Substitutions in a nanobody against an MGMT family protein

The target was an MGMT family protein from a Bryobacteraceae bacterium.

Target sequence: MKLEEFRAIVRCIERGQVMTYAQVAAAAGYPTGARQVVWSLKACPPDVPWHRVVGKGLEVRLSGLPGLEQITRLELEGWRVRGRKLVRLEEESQSQLKAPRTTRRKNAAKTW

Starting nanobody, numbered sequentially like the target: EVQLVESGGGLVQAGGSLRLSCVASGIYYPRFAMAWYRQPPGNERDWVATIVRPLERYADSVKGRFTVSRDNAKNTLYLQMNSLEPEDTATYYCWDIQTEIWGQGTLVTVSS

The two are predicted to dock like this:
């Protein structure tokens, strides 16, 4: 059984990052094992950041109180959840930075 | 969009070594999860190795002979293959797990 192998991959997901269930399975060498990843995260040890594993399209698949907990933890780590889909605040800033980024790059680095 | 280009394949005698490279381009972040897969002639793609820093995982058939690594400054994934055997003959693919993009592959032929 690959439960501990999936959990080992999940432990490598850093704060502010996520992987999908399918991506965890593929990282373990079992690209069709997304369902087994779901099973591995049920009642997992507290050091396994299960909240950093989401569904395809960066969607929170858990419902009820576990889903609310996942959303809360992800938001504390820099994600915004719109509906059930994750959007990184950095990605929103990136799109807004495209126009003003070139005007600030040198002055911001040197003048302070 | 990520593009992956493998190189370093070729013909090598059994017992020999090769180092494969996979260069990632586009707006690719260096902390991505990457894997090597291989497809022997007439067979399915088989998992070889995965790197999700600091975790390195290997298929049993290559443990102790192959080493996966990466150079984040160059956005390059490596596969060092030592003690090559004819059974290692395959097209080797790199795979960016998070974008789910495959490279085009590089052929490794190990002759006895």
């Amino acid at each position: 059984m690959k439960l501990e192998e999936f959990r080992a991959i999940v432990r490598c997901i850093e704060r502010g990052q996520v992987m999908t269930y399918a991506q965890v399975a593929a990282a373990a060498g079992y690209p069709t094992g997304a369902r087994q990843v779901v099973w591995s995260l049920k009642a997992c040890p507290p050091d396994v950041p299960w909240h950093r594993v989401v569904g395809k399209g960066l969607e929170v698949r858990l419902s009820g109180l576990p889903g609310l907990e996942q959303i809360t933890r992800l938001e504390l780590e820099g994600w915004r959840v719109r509906g059930r889909k994750l959007v990184r605040l950095e990605e929103e800033s990136q799109s807004q930075l495209k126009a003003p980024r070139t005007t600030r790059r040198k002055n911001a680095a040197k003048t302070w | 969009e990520v593009q992956l280009v493998e190189s370093g394949g070729g013909l090598v005698q059994a017992g020999g070594s090769l180092r494969l490279s996979c260069v990632a381009s586009g707006i690719y972040y260096p902390r991505f999860a990457m894997a090597w897969y291989r497809q022997p002639p007439g067979n399915e793609r088989d998992w070889v190795a995965t790197i999700v820093r600091p975790l390195e995982r290997y298929a049993d058939s290559v443990k102790g002979r192959f080493t996966v690594s990466r150079d984040n400054a160059k956005n390059t994934l490596y596969l060092q293959m030592n003690s090559l055997e004819p059974e290692d003959t395959a097209t080797y693919y790199c795979w960016d797990i998070q974008t789910e993009i495959w490279g085009q592959g590089t052929l490794v032929t190990v002759s006895s």

All structures and binding effects were predicted by evaluating modelled interfaces, not measured.

The first candidate carried P54R in the binder's CDR2, where the proline only grazed target Cys12. The substitution rendered the binder more potent in the prediction, and this became the template, the design to build on. Arg54 found no stable partner, but the pose shifted and binder Arg53 now packed against target Glu14, so the benefit was probably indirect.

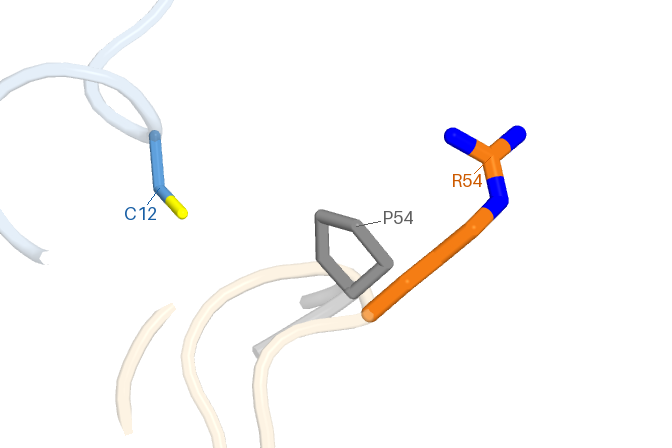
P54R near target Cys12, with the old side chain gray, the new one orange and target residues blue. Dashes in these pictures mark polar contacts in a single prediction; the text follows the consensus of the predictions, so the two can differ.

R53I+R57H replaced two CDR2 arginines: Arg53 lay against target Cys12 and Glu14, Arg57 against target Glu5, and each formed a salt bridge. With both substitutions present, the predicted hold loosened. In a shifted pose, Ile53 still touched Cys12 and Glu14, and His57 met target Glu5 and Ala28. Both bridges were gone, and packing alone apparently did not compensate.

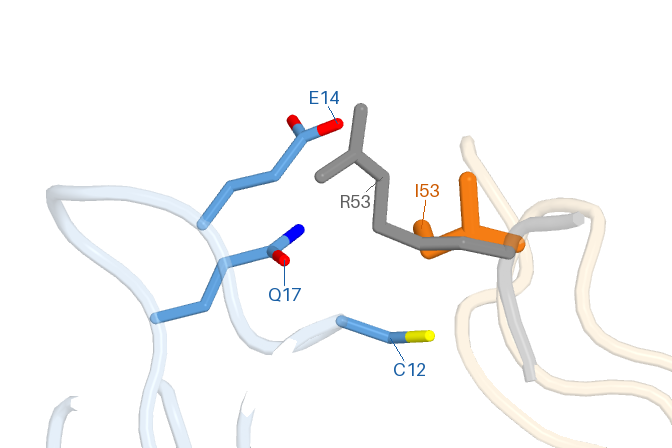
R53I with target Cys12, Glu14 and Gln17, the old binder overlaid on the new pose.

F32W+V52I enlarged CDR1's Phe32, which rested on target Ile13, Gln17 and Met19, and CDR2's Val52, which rested on target Cys12. The modelled interface was plausibly more stable, and both were kept. Trp32 retained the same partners and Ile52 also reached target Ile9, although the pose moved and binder Gln98 lost its backbone hydrogen bond to target Gln23. Together, the larger side chains probably covered this mostly hydrophobic patch better.

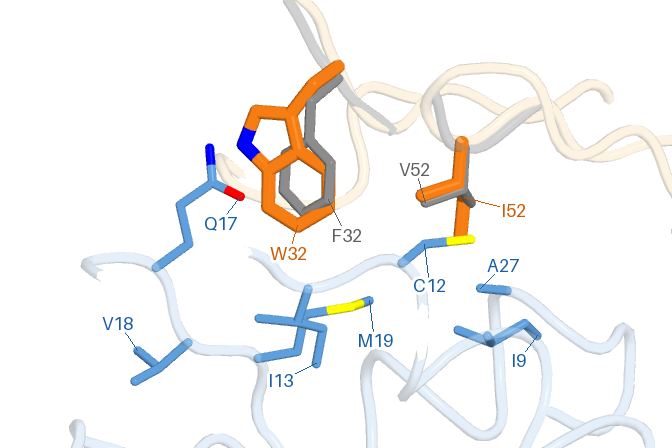
F32W+V52I with target Ile9, Cys12, Ile13, Gln17 and Met19, the old binder overlaid on the new pose.

Y28T+R57I changed CDR1's Tyr28, which had no lasting target contact, and Arg57, still bridged to target Glu5. The candidate was expected to surpass the template in binding, and replaced it. Thr28 also stayed clear, while Ile57 packed on target Ile9, and binder Gln98 lost its hydrogen bond to the target's Val18 backbone. Hydrophobic packing may have outweighed the salt bridge, though Thr28 could have contributed indirectly.

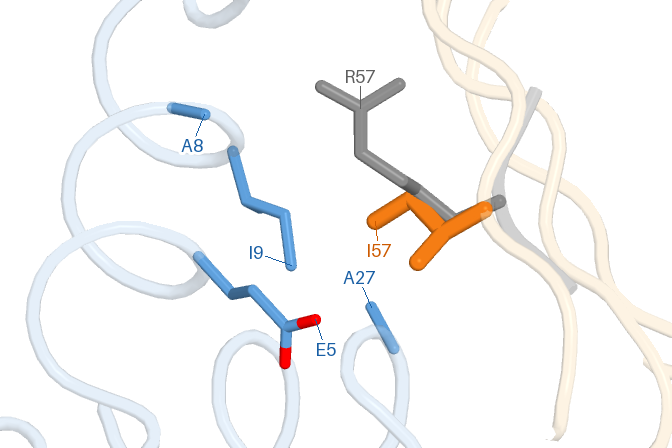
R57I beside target Glu5, Ala8 and Ile9.

W32I+R53G shrank two binder side chains. Trp32 covered target Ile13, Gln17 and Met19, while Arg53, besides packing and pairing with target Glu14, now hydrogen-bonded to Gln17 and the Cys12 backbone. The pair made the binder less potent in the prediction. Ile32 reached only Gln17, and Gly53 held nothing. As the pose shifted, binder Gln98 regained its hydrogen bonds and binder Glu100 stopped packing on target Gln23, apparently too little in return.

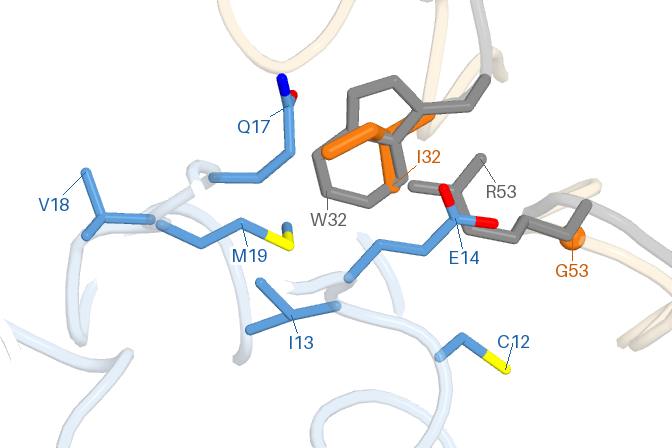
W32I+R53G with target Cys12, Ile13, Glu14, Gln17 and Met19.

W32D alone put a small acid where the binder's tryptophan met target Ile13, Gln17 and Met19. With it, the computed grip weakened. The binder moved and Asp32 merely brushed Gln17, presumably because a short, charged side chain cannot cover isoleucine and methionine.

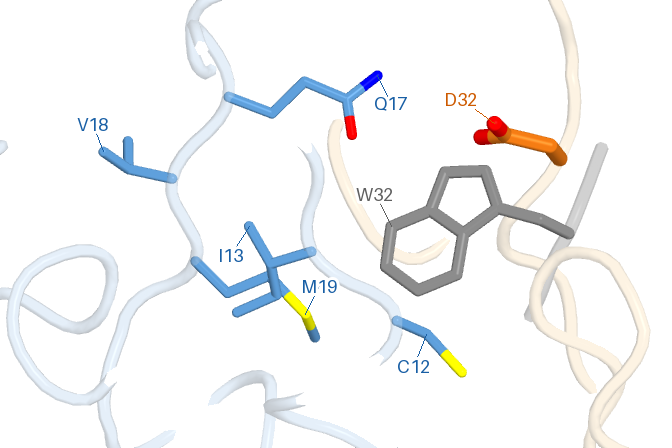
W32D with target Ile13, Gln17 and Met19.

E100D shortened a CDR3 glutamate that packed against and hydrogen-bonded to target Gln23. The predicted interface was about as stable as before, and the template stayed. Asp100 made no persistent contact in the shifted pose, suggesting that this link contributed little.

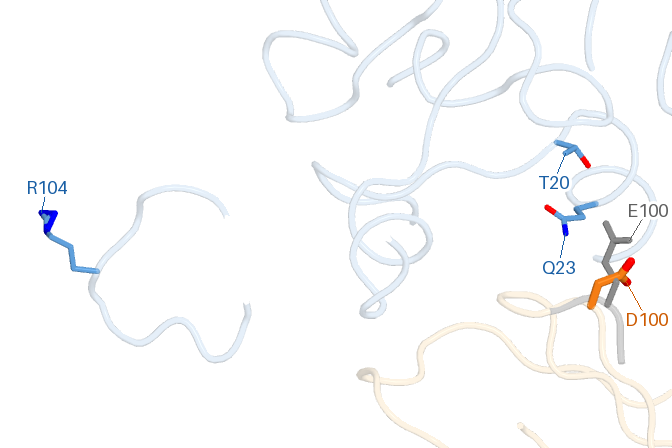
E100D near target Thr20, Gln23 and Arg104.

I52R+R53A changed the binder's Ile52, seated on target Ile9 and Cys12, and Arg53, bonded to target Cys12, Glu14 and Gln17. The candidate was expected to fall far short of the template. It could not be placed reliably, so its contacts were unknown. A charge on a hydrophobic patch and the loss of the neighbouring polar bonds could each have been responsible.

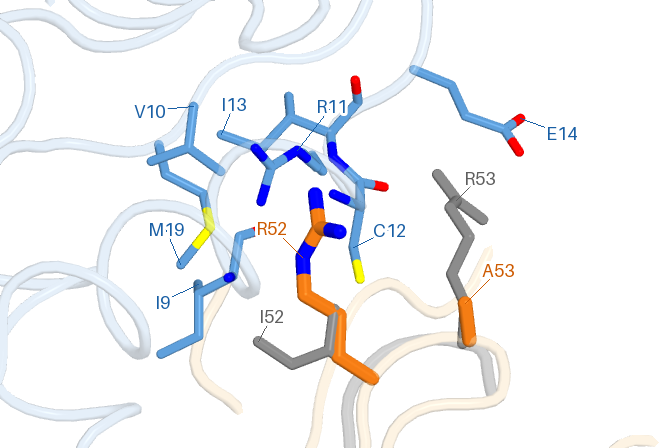
I52R+R53A overlaid on the earlier design's pose, with target Ile9, Cys12, Ile13 and Glu14.

I52G+I101L removed the binder side chain lying on target Ile9 and Cys12 and altered CDR3's Ile101, which skimmed target Lys106. This left the binder far less potent in the prediction. Gly52 lost contact, and Leu101 only grazed target Arg105. In the shifted pose, binder Trp32 reached target Cys12 and binder Ile97 reached target Met19, but Arg53 lost its hydrogen bonds to Cys12 and Gln17. Ile52 probably both filled space and positioned its neighbour.

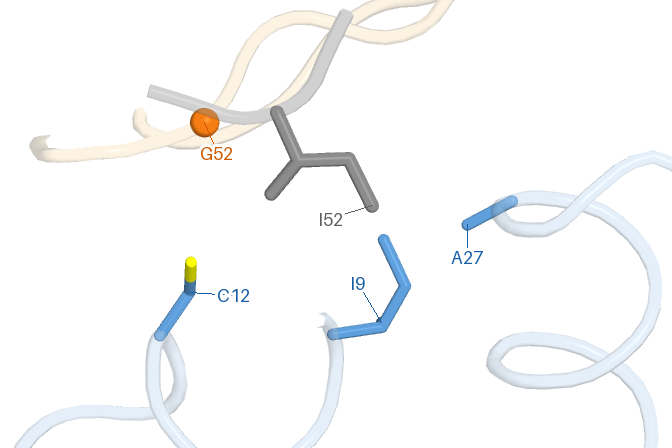
I52G with target Ile9, Cys12 and Ala27.

T50L+R53N replaced CDR2's Thr50, which packed on target Ala27 and hydrogen-bonded to its backbone, and Arg53, the partner of target Cys12, Glu14 and Gln17. With both present, the modelled hold loosened greatly. Asn53 preserved the arginine's contacts except the salt bridge, while Leu50 packed without a hydrogen bond. The pose shifted: binder Trp32 traded target Ile13 for Val18, and binder Trp47 and Leu55 left target Ala28 and Ala8, respectively. A bulkier residue lacking the hydroxyl may have unseated the binder.

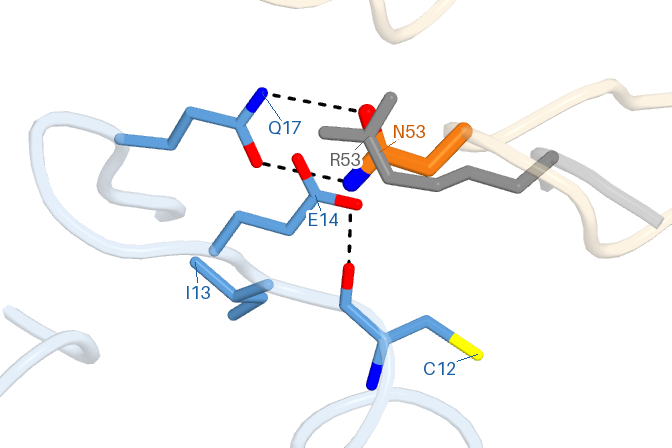
R53N with target Cys12, Ile13, Glu14 and Gln17.

I101T made the binder residue skimming target Lys106 smaller and more polar. The computed interface was plausibly as stable as before, and the template was retained. Thr101 had no steady partner, as would fit a peripheral position.

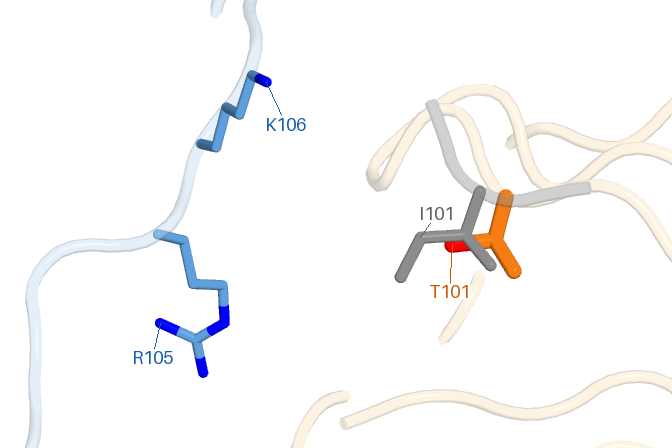
I101T near target Arg105 and Lys106.

T50E placed an acid where the binder's threonine bonded to the target's Ala27 backbone. The candidate was expected to bind far less well than the template. It adopted a different pose, with Glu50 close to the like charge of target Glu69. The original site probably could not accommodate a longer, charged side chain unable to donate that hydrogen bond.

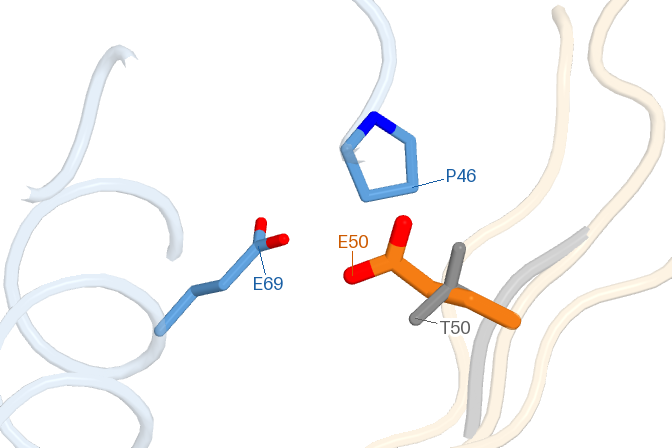
T50E with target Pro46 and Glu69, the old binder overlaid on the new pose.

T50W+W95M changed Thr50, against target Ala27, and CDR3's Trp95, against target Ala26. Predicted potency dropped steeply, and no trustworthy pose emerged. Tryptophan was plausibly too large for the threonine's place against the helix, although the effect of Met95 could not be separated.

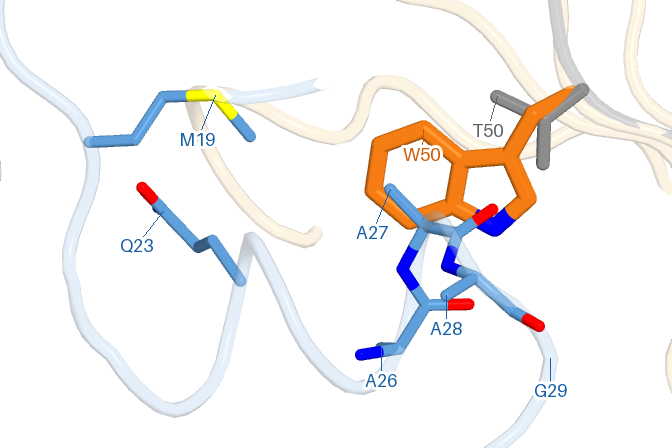
T50W overlaid on the earlier design's pose, with target Ala26, Ala27, Ala28 and Gly29.

W32Y+E100N exchanged the binder's tryptophan on target Ile13, Gln17 and Met19 and its glutamate on target Gln23. With these, the predicted hold slackened. The pose shifted, Tyr32 lost steady contact, Asn100 only brushed target Gln23 and Thr111, and binder Arg53 lost its hydrogen bonds to target Cys12 and Gln17. Since E100D had been tolerated, tyrosine was the likelier cause, its hydroxyl perhaps ill suited to this patch.

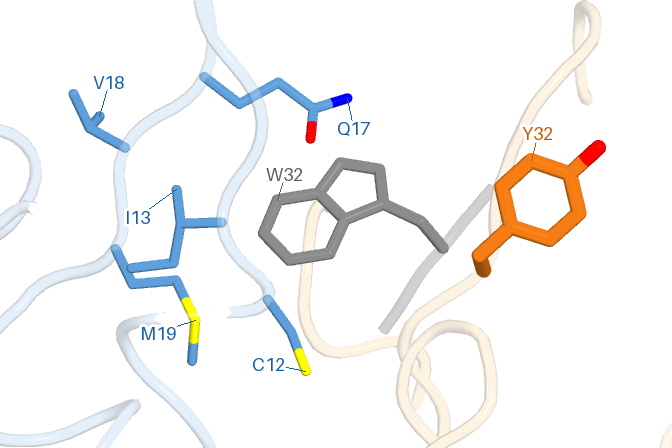
W32Y with target Cys12, Ile13, Gln17 and Met19.

R53K+L55I made conservative changes in CDR2, to the arginine engaging target Cys12, Glu14 and Gln17 and the leucine spanning target Ala8, Ile9 and Cys12. The modelled interface was much less stable. Lys53 kept the salt bridge and touched Cys12 but lost the hydrogen bonds, while Ile55 reached only Cys12. Charge and hydrophobicity alone seemed insufficient without the matching shapes.

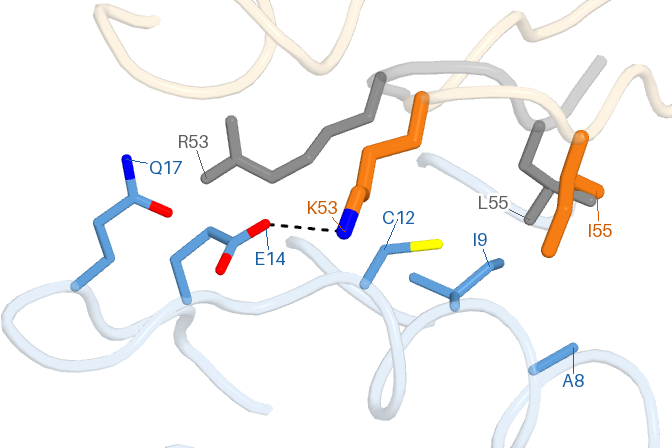
R53K+L55I with target Ala8, Ile9, Cys12, Glu14 and Gln17.

R53N+W95Y altered binder Arg53, bonded to target Cys12, Glu14 and Gln17, and binder Trp95, resting on target Ala26. The candidate was expected to roughly equal the template, which stayed. Asn53 again kept the hydrogen bonds without the salt bridge, and Tyr95 packed on target Trp112 instead. Binder Trp32 and Leu55 lost target Ile13 and Ala8, respectively. Unless Tyr95 masked a loss, the bridge was dispensable, pointing to Leu50 as the main liability in T50L+R53N.

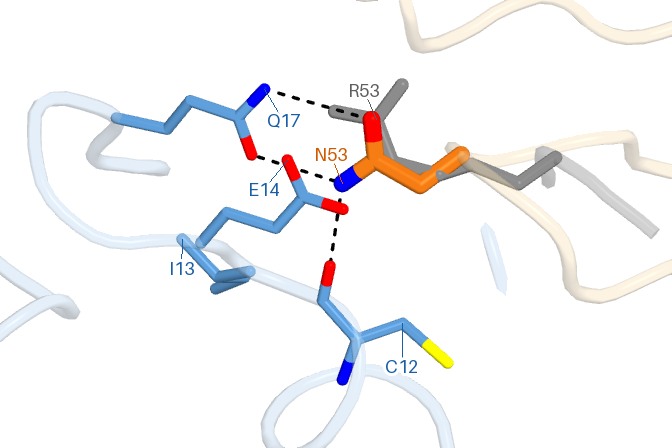
R53N among target Cys12, Ile13, Glu14 and Gln17.

The best design overall carried Y28T+F32W+V52I+P54R+R57I. It was predicted to bind far better than the starting nanobody, through a confidently modelled interface.

Final sequence: EVQLVESGGGLVQAGGSLRLSCVASGITYPRWAMAWYRQPPGNERDWVATIIRRLEIYADSVKGRFTVSRDNAKNTLYLQMNSLEPEDTATYYCWDIQTEIWGQGTLVTVSS

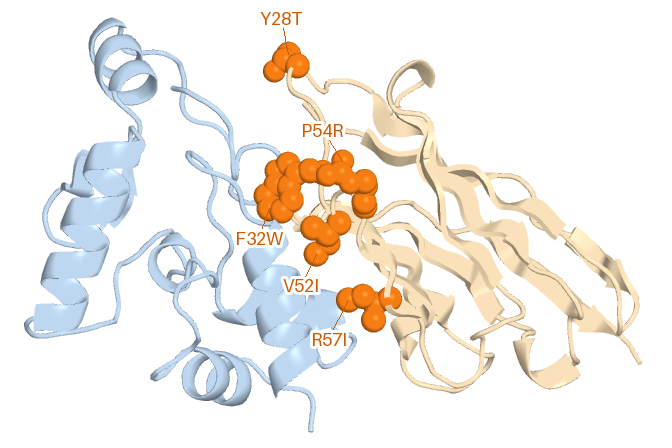
The final complex, with the target pale blue, the binder pale orange and side chains differing from the start as orange spheres.

The predictions favored hydrophobic cover for target Ala8, Ile9 and Cys12, supplied by binder Ile52, Leu55 and Ile57, and a tryptophan at binder position 32 over target Ile13, Gln17 and Met19. At binder position 53 they favored hydrogen bonds to target Gln17 and the Cys12 backbone, apparently more than charge pairing with Glu14. Position 50 suited a small threonine bonded to the target's Ala27 backbone. Around it, binder Tyr37, Trp47, Trp95 and Ile97 engaged the target from Gln23 to Gly29, though only Trp95 among them was varied. Binder positions 100 and 101 tolerated modest changes.

The changes to avoid, on these predictions and often judged only in pairs, were bulk or charge at binder position 50, glycine or arginine at 52, smaller or more polar residues at 32, isoleucine at 55, and anything at 53 that gave up its hydrogen bonds.